Researcher: A valine on a strand of the target offers its backbone to the antibody for hydrogen bonding, between a loop and a helix. The target is a bacterial SMI1/KNR4 family protein, and the binder is an antibody Fv.

Target sequence: MNLNELQNKLLEMNIPDHAYSLNGGLPNETFCIDKNTDGWKTYYSERGNKKECRVFDSEESACNYFLIWIKRNFRIS

Starting design: VH: QVQLVQSGAEVKKPGASVKVSCKAFGYTFTKSAIHWVRQAPGQGLEWVGWIVTKSGGTNYAQKFQGRVTMTRDTSISTAYMELSRLRSDDTAVYYCARTNLKNGYRVIWGQGTMVTVSS VL: DIQMTQSPSSVSASVGDRVTIACRASESIFRYLNWYQQRPGKAPQLLIYAADTLESGVPSRFSGSGSGTDFTLTINSLQPEDFATYYCQQLLVGSWTFGGGTKLEIK

A model of the two together, with the target as the first chain:
């Protein structure tokens, strides 16, 4: 899936829009996905720090991972 | 159509460096990443790192940090892996590989480059 | 890193047997799982991608199944040419990891 499809799925599952960022940054207590020079990245942003960082070679793998990762943390089946 | 062609076998002494090339054919080189994987004789497969071909950004396995450098030349669609301070346990076949752009699961591998490190 | 645990490490079987090889990921990798066949002295060759899709030219006696963390490669009606080592690979995250391999010996 791409970022647009990911956004739609997050809305469908009623994940609070403050819980995630699809354009990176350092928002507090936020699940983030971003693209930069060394690949696609996911991380949890907390107090200006990036935690549980992962790097992907494609938008598709990053978005698929992000969806599963955030579902696990919100305990959605 | 899609093919990765690697440079020939190398014999090196401990402490030297080796640079392996990987030339891409049949696709747009800058729309993917090139991964490097090695296999020591009688051993399993070990990921070394990857390079984003458009930007030159790299990610290395921790085991190789400080010894490996991955580069590319987009004008000739070629990726490079350089391993320094070679040891005998660096003797392996080194593969370049990428995912299929049309199907993100299919990996296309180069033919491999044997690097032998012996005293 | 995502750890890939492959079992068994070796198996001995006869021509015509059904052989099953297991691969387990330390966390969900969705369907980002490939299987490779490596014959002695040769490079690994892609056998199955996306957990269950056969690469072009691969005999139908090979099949893959699973998603998430538990994956299986099955060879139905084992043939002499299937004597090889088999590897699973995750490619969900860019830091690829491989199973330790399963050596299939024909008896």
């Amino acid at each position: 899936m791409n970022l647009n499809e990911l956004q739609n799925k997050l809305l469908e599952m009623n994940i609070p829009d403050h819980a995630y960022s699809l354009n990176g940054g350092l928002p507090n207590e936020t699940f983030c996905i971003d693209k930069n020079t060394d690949g696609w990245k996911t991380y949890y942003s907390e107090r200006g720090n990036k935690k549980e960082c992962r790097v992907f070679d494609s938008e598709e793998s990053a978005c698929n991972y992000f969806l599963i990762w955030i579902k696990r943390n919100f305990r959605i089946s | 159509q899609v093919q990765l062609v690697q440079s020939g076998a190398e014999v090196k002494k401990p402490g030297a460096s080796v640079k392996v090339s990987c030339k891409a054919f049949g696709y747009t080189f800058t729309k993917s990443a090139i991964h490097w994987v090695r296999q020591a004789p009688g051993q399993g497969l070990e990921w070394v790192g990857w390079i984003v071909t458009k930007s030159g950004g790299t990610n290395y396995a921790q085991k190789f940090q400080g010894r490996v450098t991955m580069t590319r030349d987009t004008s000739i669609s070629t990726a490079y892996m350089e391993l320094s301070r070679l040891r005998s346990d660096d003797t392996a076949v080194y593969y370049c590989a990428r995912t299929n752009l049309k199907n993100g699961y299919r990996v296309i591998w180069g033919q491999g480059t044997m690097v032998t490190v012996s005293s | 890193d995502i750890q890939m645990t492959q079992s068994p490490s070796s198996v001995s079987a006869s021509v015509g047997d059904r052989v099953t090889i297991a691969c387990r990921a330390s966390e969900s990798i969705f369907r980002y799982l490939n299987w490779y066949q490596q014959r002695p002295g040769k490079a690994p060759q892609l056998l199955i991608y996306a957990a269950d899709t056969l690469e072009s030219g691969v005999p139908s006696r090979f099949s893959g199944s699973g998603s998430g963390t538990d994956f299986t490669l099955t060879i139905n009606s084992l043939q002499p040419e299937d004597f090889a080592t088999y590897y699973c690979q995750q490619l969900l995250v860019g830091s690829w990891t491989f199973g330790g391999g399963t050596k299939l010996e024909i008896k």

Modeller: Every structure and every change in binding here is a computed prediction, with no laboratory measurement behind it. H: and L: mark the antibody's heavy and light chains, target residues have no prefix, and numbering runs sequentially along each chain. Each trial is compared with the baseline, the best design so far.

Researcher: In CDR-H2, H:G57 only grazes T37 and D38 on the target's loop. What does H:G57I do?

Modeller: It is expected to hurt badly. No reliable binding pose emerges, so there are no new contacts to describe. Perhaps a branched side chain lacks room here, or the antibody loop needs glycine's flexibility.

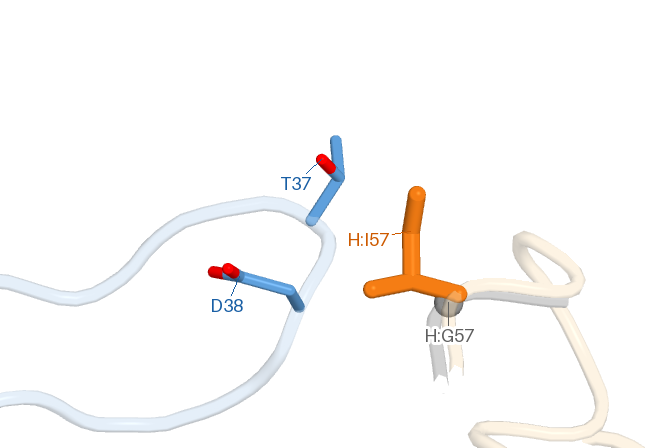
H:G57I beside T37 and D38, with the old side chain gray, the new one orange and target residues blue. Here and below, any dashes link polar atoms that lie close in one sampled model; the text goes by what most predictions agree on, which may be fewer bonds.

Researcher: L:F30 in CDR-L1 rests against N64 and I68 on the helix. What about L:F30L?

Modeller: That substitution is expected to help greatly, and it enters the baseline. Leucine touches the same residues, so the gain probably comes from shape: a smaller aliphatic group may fit the helix better than a rigid ring.

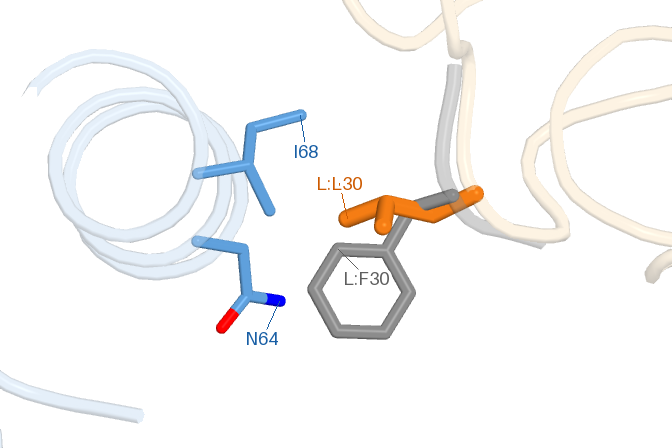
L:F30L with target residues N64 and I68.

Researcher: Back at H:G57, with its faint contact to T37 and D38, how does H:G57P fare?

Modeller: Proline is expected to hurt, though less than isoleucine. It does gain packing against D38. Both replacements add bulk and restrict the backbone, which suggests that glycine's small size or freedom matters more than that contact.

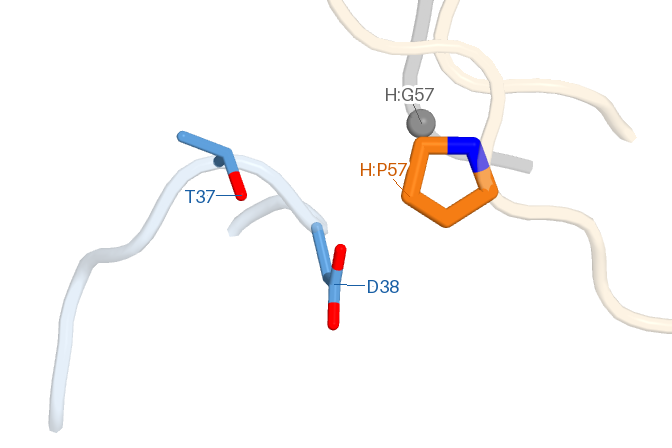
H:G57P with target residues T37 and D38.

Researcher: L:E27 in CDR-L1 forms a salt bridge with R54. What happens with L:E27R?

Modeller: Reversing the charge is expected to hurt severely, and the complex has no dependable predicted arrangement. The likely cause is that an attraction to R54 becomes a repulsion between positive side chains.

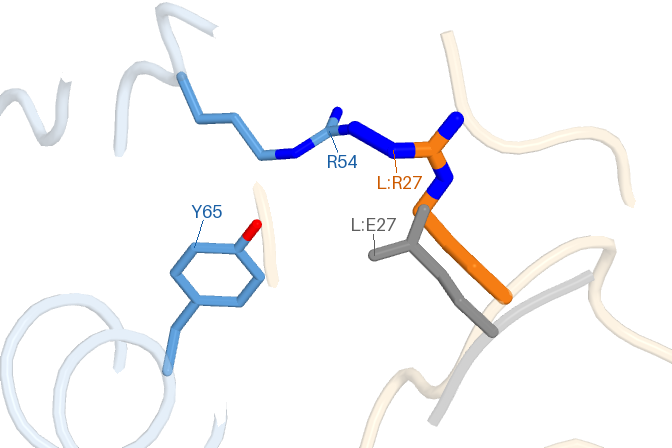
L:E27R with target residues R54 and Y65.

Researcher: In CDR-L3, L:V93 lies against F56 on the strand. And L:V93W?

Modeller: It is expected to hurt a great deal. The antibody cannot be placed with confidence, so I can only infer that the large indole overfills a space suited to valine.

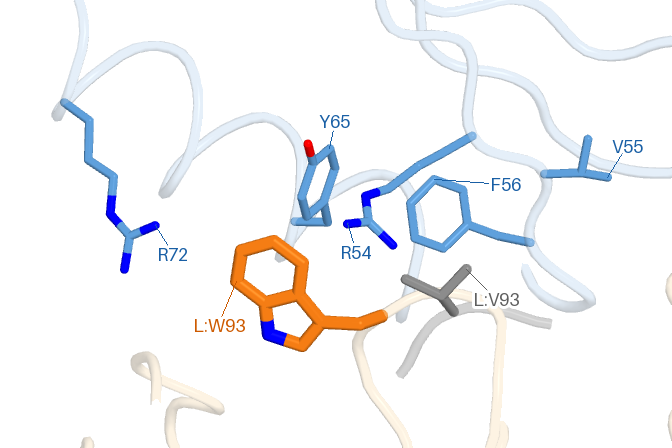
L:V93W with target residues R54, V55, F56, Y65 and R72.

Researcher: L:S28 in CDR-L1 scarcely reaches I68. What is the prediction for L:S28D?

Modeller: This one is expected to help, and the baseline takes it on. The aspartate now packs against I68. A carboxylate is no obvious partner for isoleucine, so that contact may be only part of the explanation.

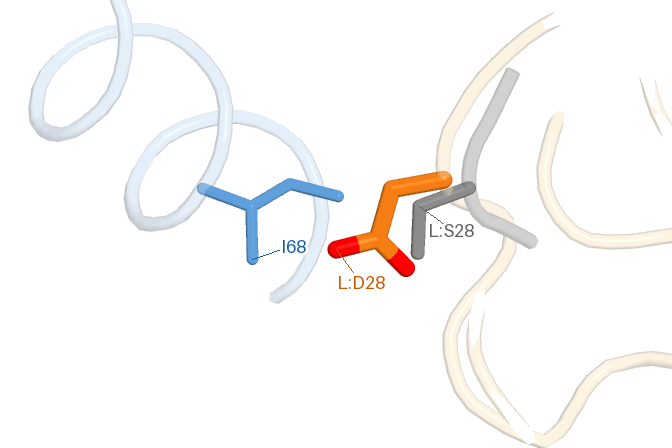
L:S28D with target residue I68.

Researcher: H:V52 in CDR-H2 sits against D38. How does H:V52L compare?

Modeller: Little change is expected, so valine stays. Leucine also packs against D38, suggesting that either aliphatic side chain covers this spot adequately.

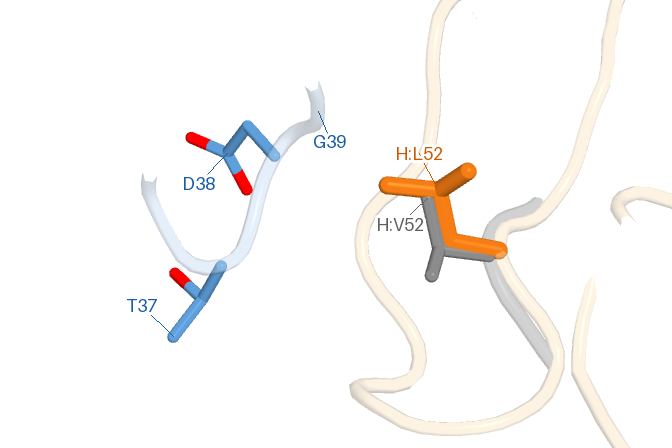
H:V52L with target residues T37, D38 and G39.

Researcher: H:W50, also in CDR-H2, spans V55, F56 and D57. What comes of H:W50M?

Modeller: Methionine is expected to help, and it joins the baseline. Of those partners it keeps only V55, so the contacts alone don't explain the gain. Possibly a slimmer, flexible side chain lets the neighbouring residues settle better.

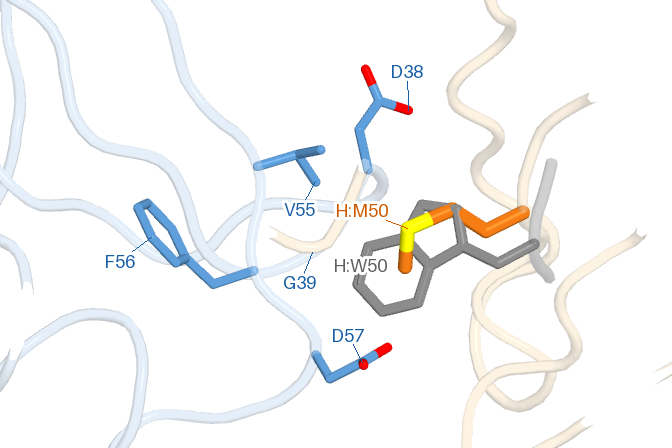
H:W50M with target residues D38, G39, V55, F56 and D57.

Researcher: In the baseline, L:L92 of CDR-L3 nestles against S61 and Y65. Suppose we make it L:L92Y.

Modeller: That is expected to hurt heavily. The antibody adopts a different pose, in which the tyrosine packs against N64 and I68 and makes a backbone hydrogen bond to N64. The ring may be too large for leucine's place on the helix, forcing a poorer arrangement.

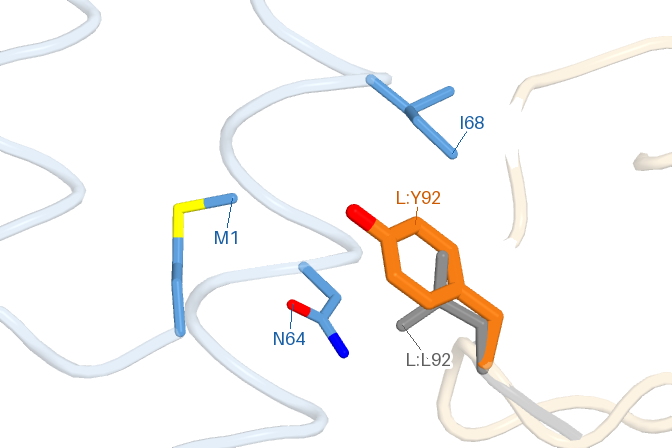
L:L92Y with target residues M1, N64 and I68, the old binder superimposed on the new pose.

Researcher: H:S55 in CDR-H2 touches T37 and hydrogen-bonds to its backbone. What does H:S55H change?

Modeller: It is expected to make little difference, and serine remains. Histidine keeps the packing with T37 but loses the hydrogen bond. That bond may be worth little, perhaps because water can replace it.

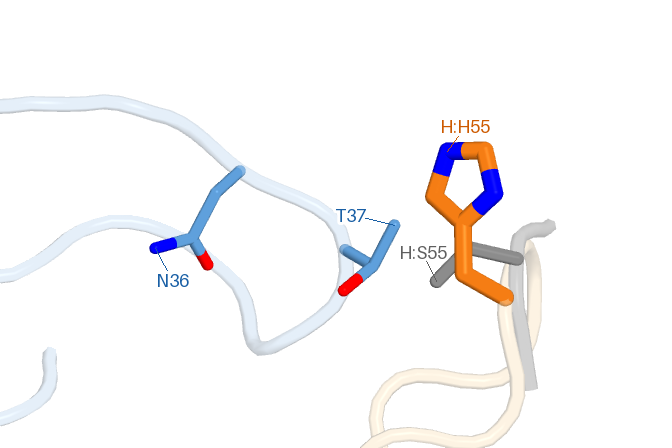
H:S55H with target residues N36 and T37.

Researcher: L:L30 now leans on N64 and I68. Where does L:L30R lead?

Modeller: Arginine is expected to hurt sharply. It hydrogen-bonds to N64, but the packing on the helix is gone, and H:M50 also loses touch with V55. Taken with phenylalanine and leucine, this suggests the position favors a medium-sized nonpolar group.

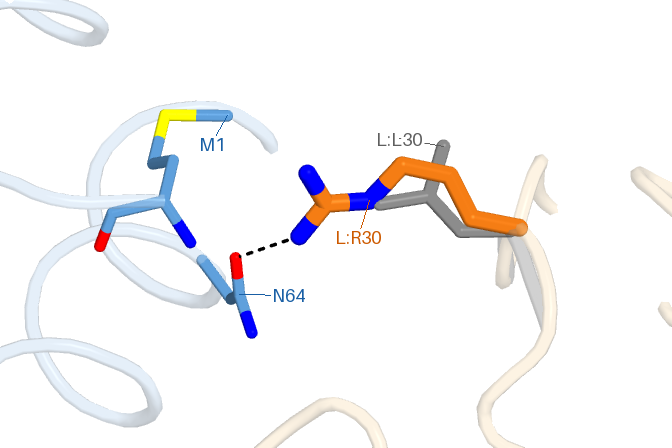
L:L30R with target residues M1 and N64, the old binder superimposed on the new pose.

Researcher: L:S95 in CDR-L3 just brushes V55. What about L:S95V?

Modeller: It is expected to hurt badly. Valine still makes only glancing contact, while H:M50 comes away from V55. The local contacts don't account for so large an effect, though a branched nonpolar group might disturb the shape of CDR-L3.

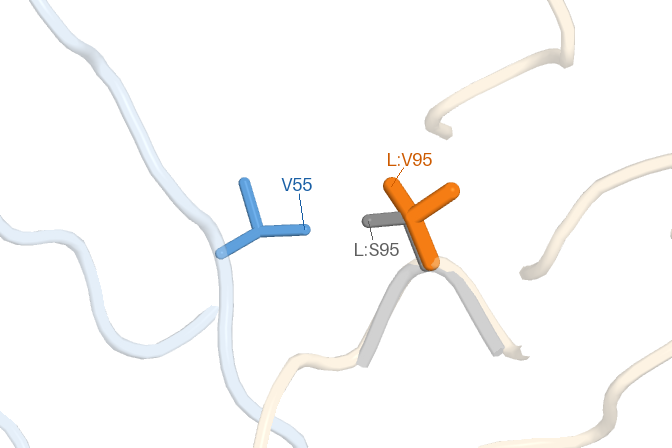
L:S95V with target residue V55.

Researcher: Returning to H:S55, with its packing and hydrogen bond at T37, how does H:S55V do?

Modeller: It is expected neither to help nor to hurt appreciably, so the baseline stands. Like histidine, valine touches T37 without the hydrogen bond. The contact between H:M50 and V55 disappears here too, so losing it is unlikely to explain the earlier setbacks by itself.

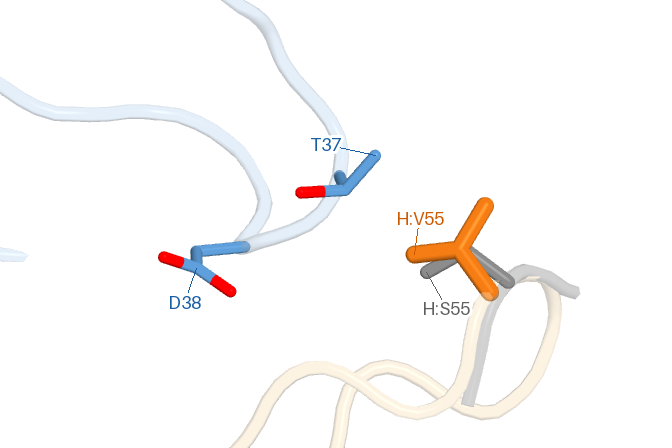
H:S55V with target residues T37 and D38.

Researcher: H:N59 in CDR-H2 hydrogen-bonds to K41 and the backbone of D38, and rests against V55. What follows from H:N59D?

Modeller: The substitution is expected to hurt. Aspartate keeps the V55 packing but loses the hydrogen bonds, even with the positive K41 nearby. It lacks asparagine's amide donor, which probably costs the backbone bond, and its charge may also repel D38.

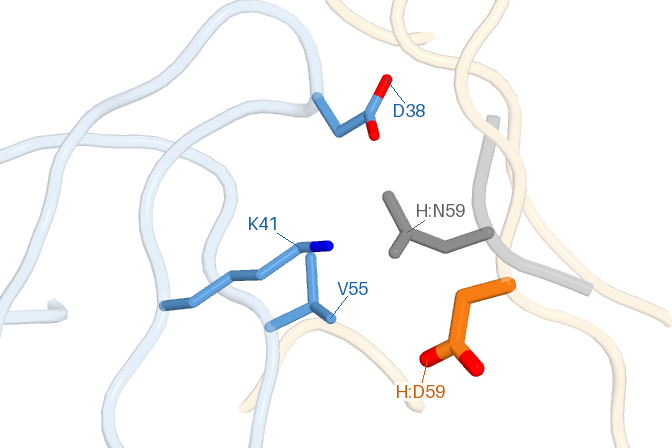
H:N59D with target residues D38, K41 and V55.

Researcher: L:G94 in CDR-L3 makes a backbone-to-backbone hydrogen bond with V55. What is expected of L:G94P?

Modeller: Proline here is expected to hurt greatly, and no trustworthy pose results. It has no backbone NH to donate and its ring restricts the loop, either of which could break the pairing with the strand.

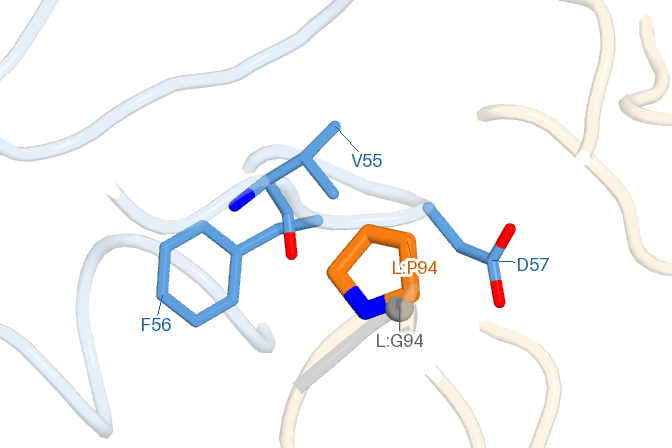
L:G94P with target residues V55, F56 and D57, the variant superimposed on the earlier design's pose.

Researcher: Which design comes out best overall?

Modeller: The one carrying L:F30L, L:S28D and H:W50M. Together they are expected to help greatly relative to the start, and the interface is predicted with confidence.

Final design: VH: QVQLVQSGAEVKKPGASVKVSCKAFGYTFTKSAIHWVRQAPGQGLEWVGMIVTKSGGTNYAQKFQGRVTMTRDTSISTAYMELSRLRSDDTAVYYCARTNLKNGYRVIWGQGTMVTVSS VL: DIQMTQSPSSVSASVGDRVTIACRASEDILRYLNWYQQRPGKAPQLLIYAADTLESGVPSRFSGSGSGTDFTLTINSLQPEDFATYYCQQLLVGSWTFGGGTKLEIK

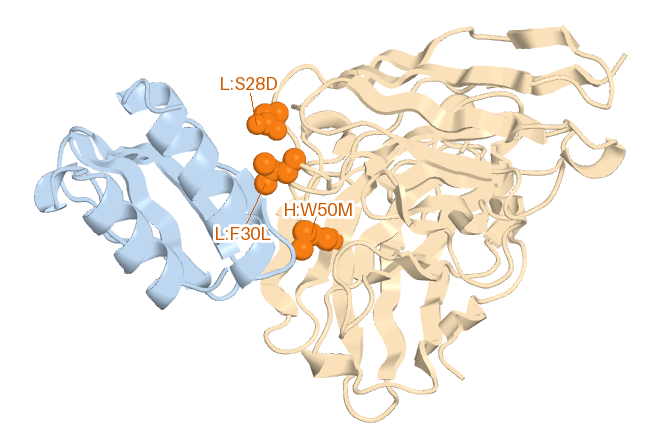
The whole final complex, with the target pale blue, the binder pale orange and side chains that differ from the start as orange spheres.

Researcher: So what does this target want from a binder?

Modeller: Along the strand, the predictions favor an acidic L:E27 opposite R54, a compact L:V93 against R54 and F56, and L:G94 pairing with the V55 backbone, with L:S95 kept beside it. On the helix they favor leucines, L:L30 against N64 and I68 and L:L92 against S61 and Y65, with L:D28 also reaching I68. L:Y32 hydrogen-bonds to N64 and H:H35 to D57, although no trial tests their importance.

In CDR-H2, the predictions favor methionine over tryptophan at H:50, glycine at H:57 and a neutral amide at H:59 to bond with D38 and K41. H:52 and H:55 tolerate the substitutions tried without gaining from them.

They argue against large aromatics at L:92 and L:93, arginine at L:27 or L:30, valine at L:95, aspartate at H:59, and bulky or rigid replacements for the interface glycines. Overall, modest side chains that fit the surface are predicted to serve this site better than larger ones.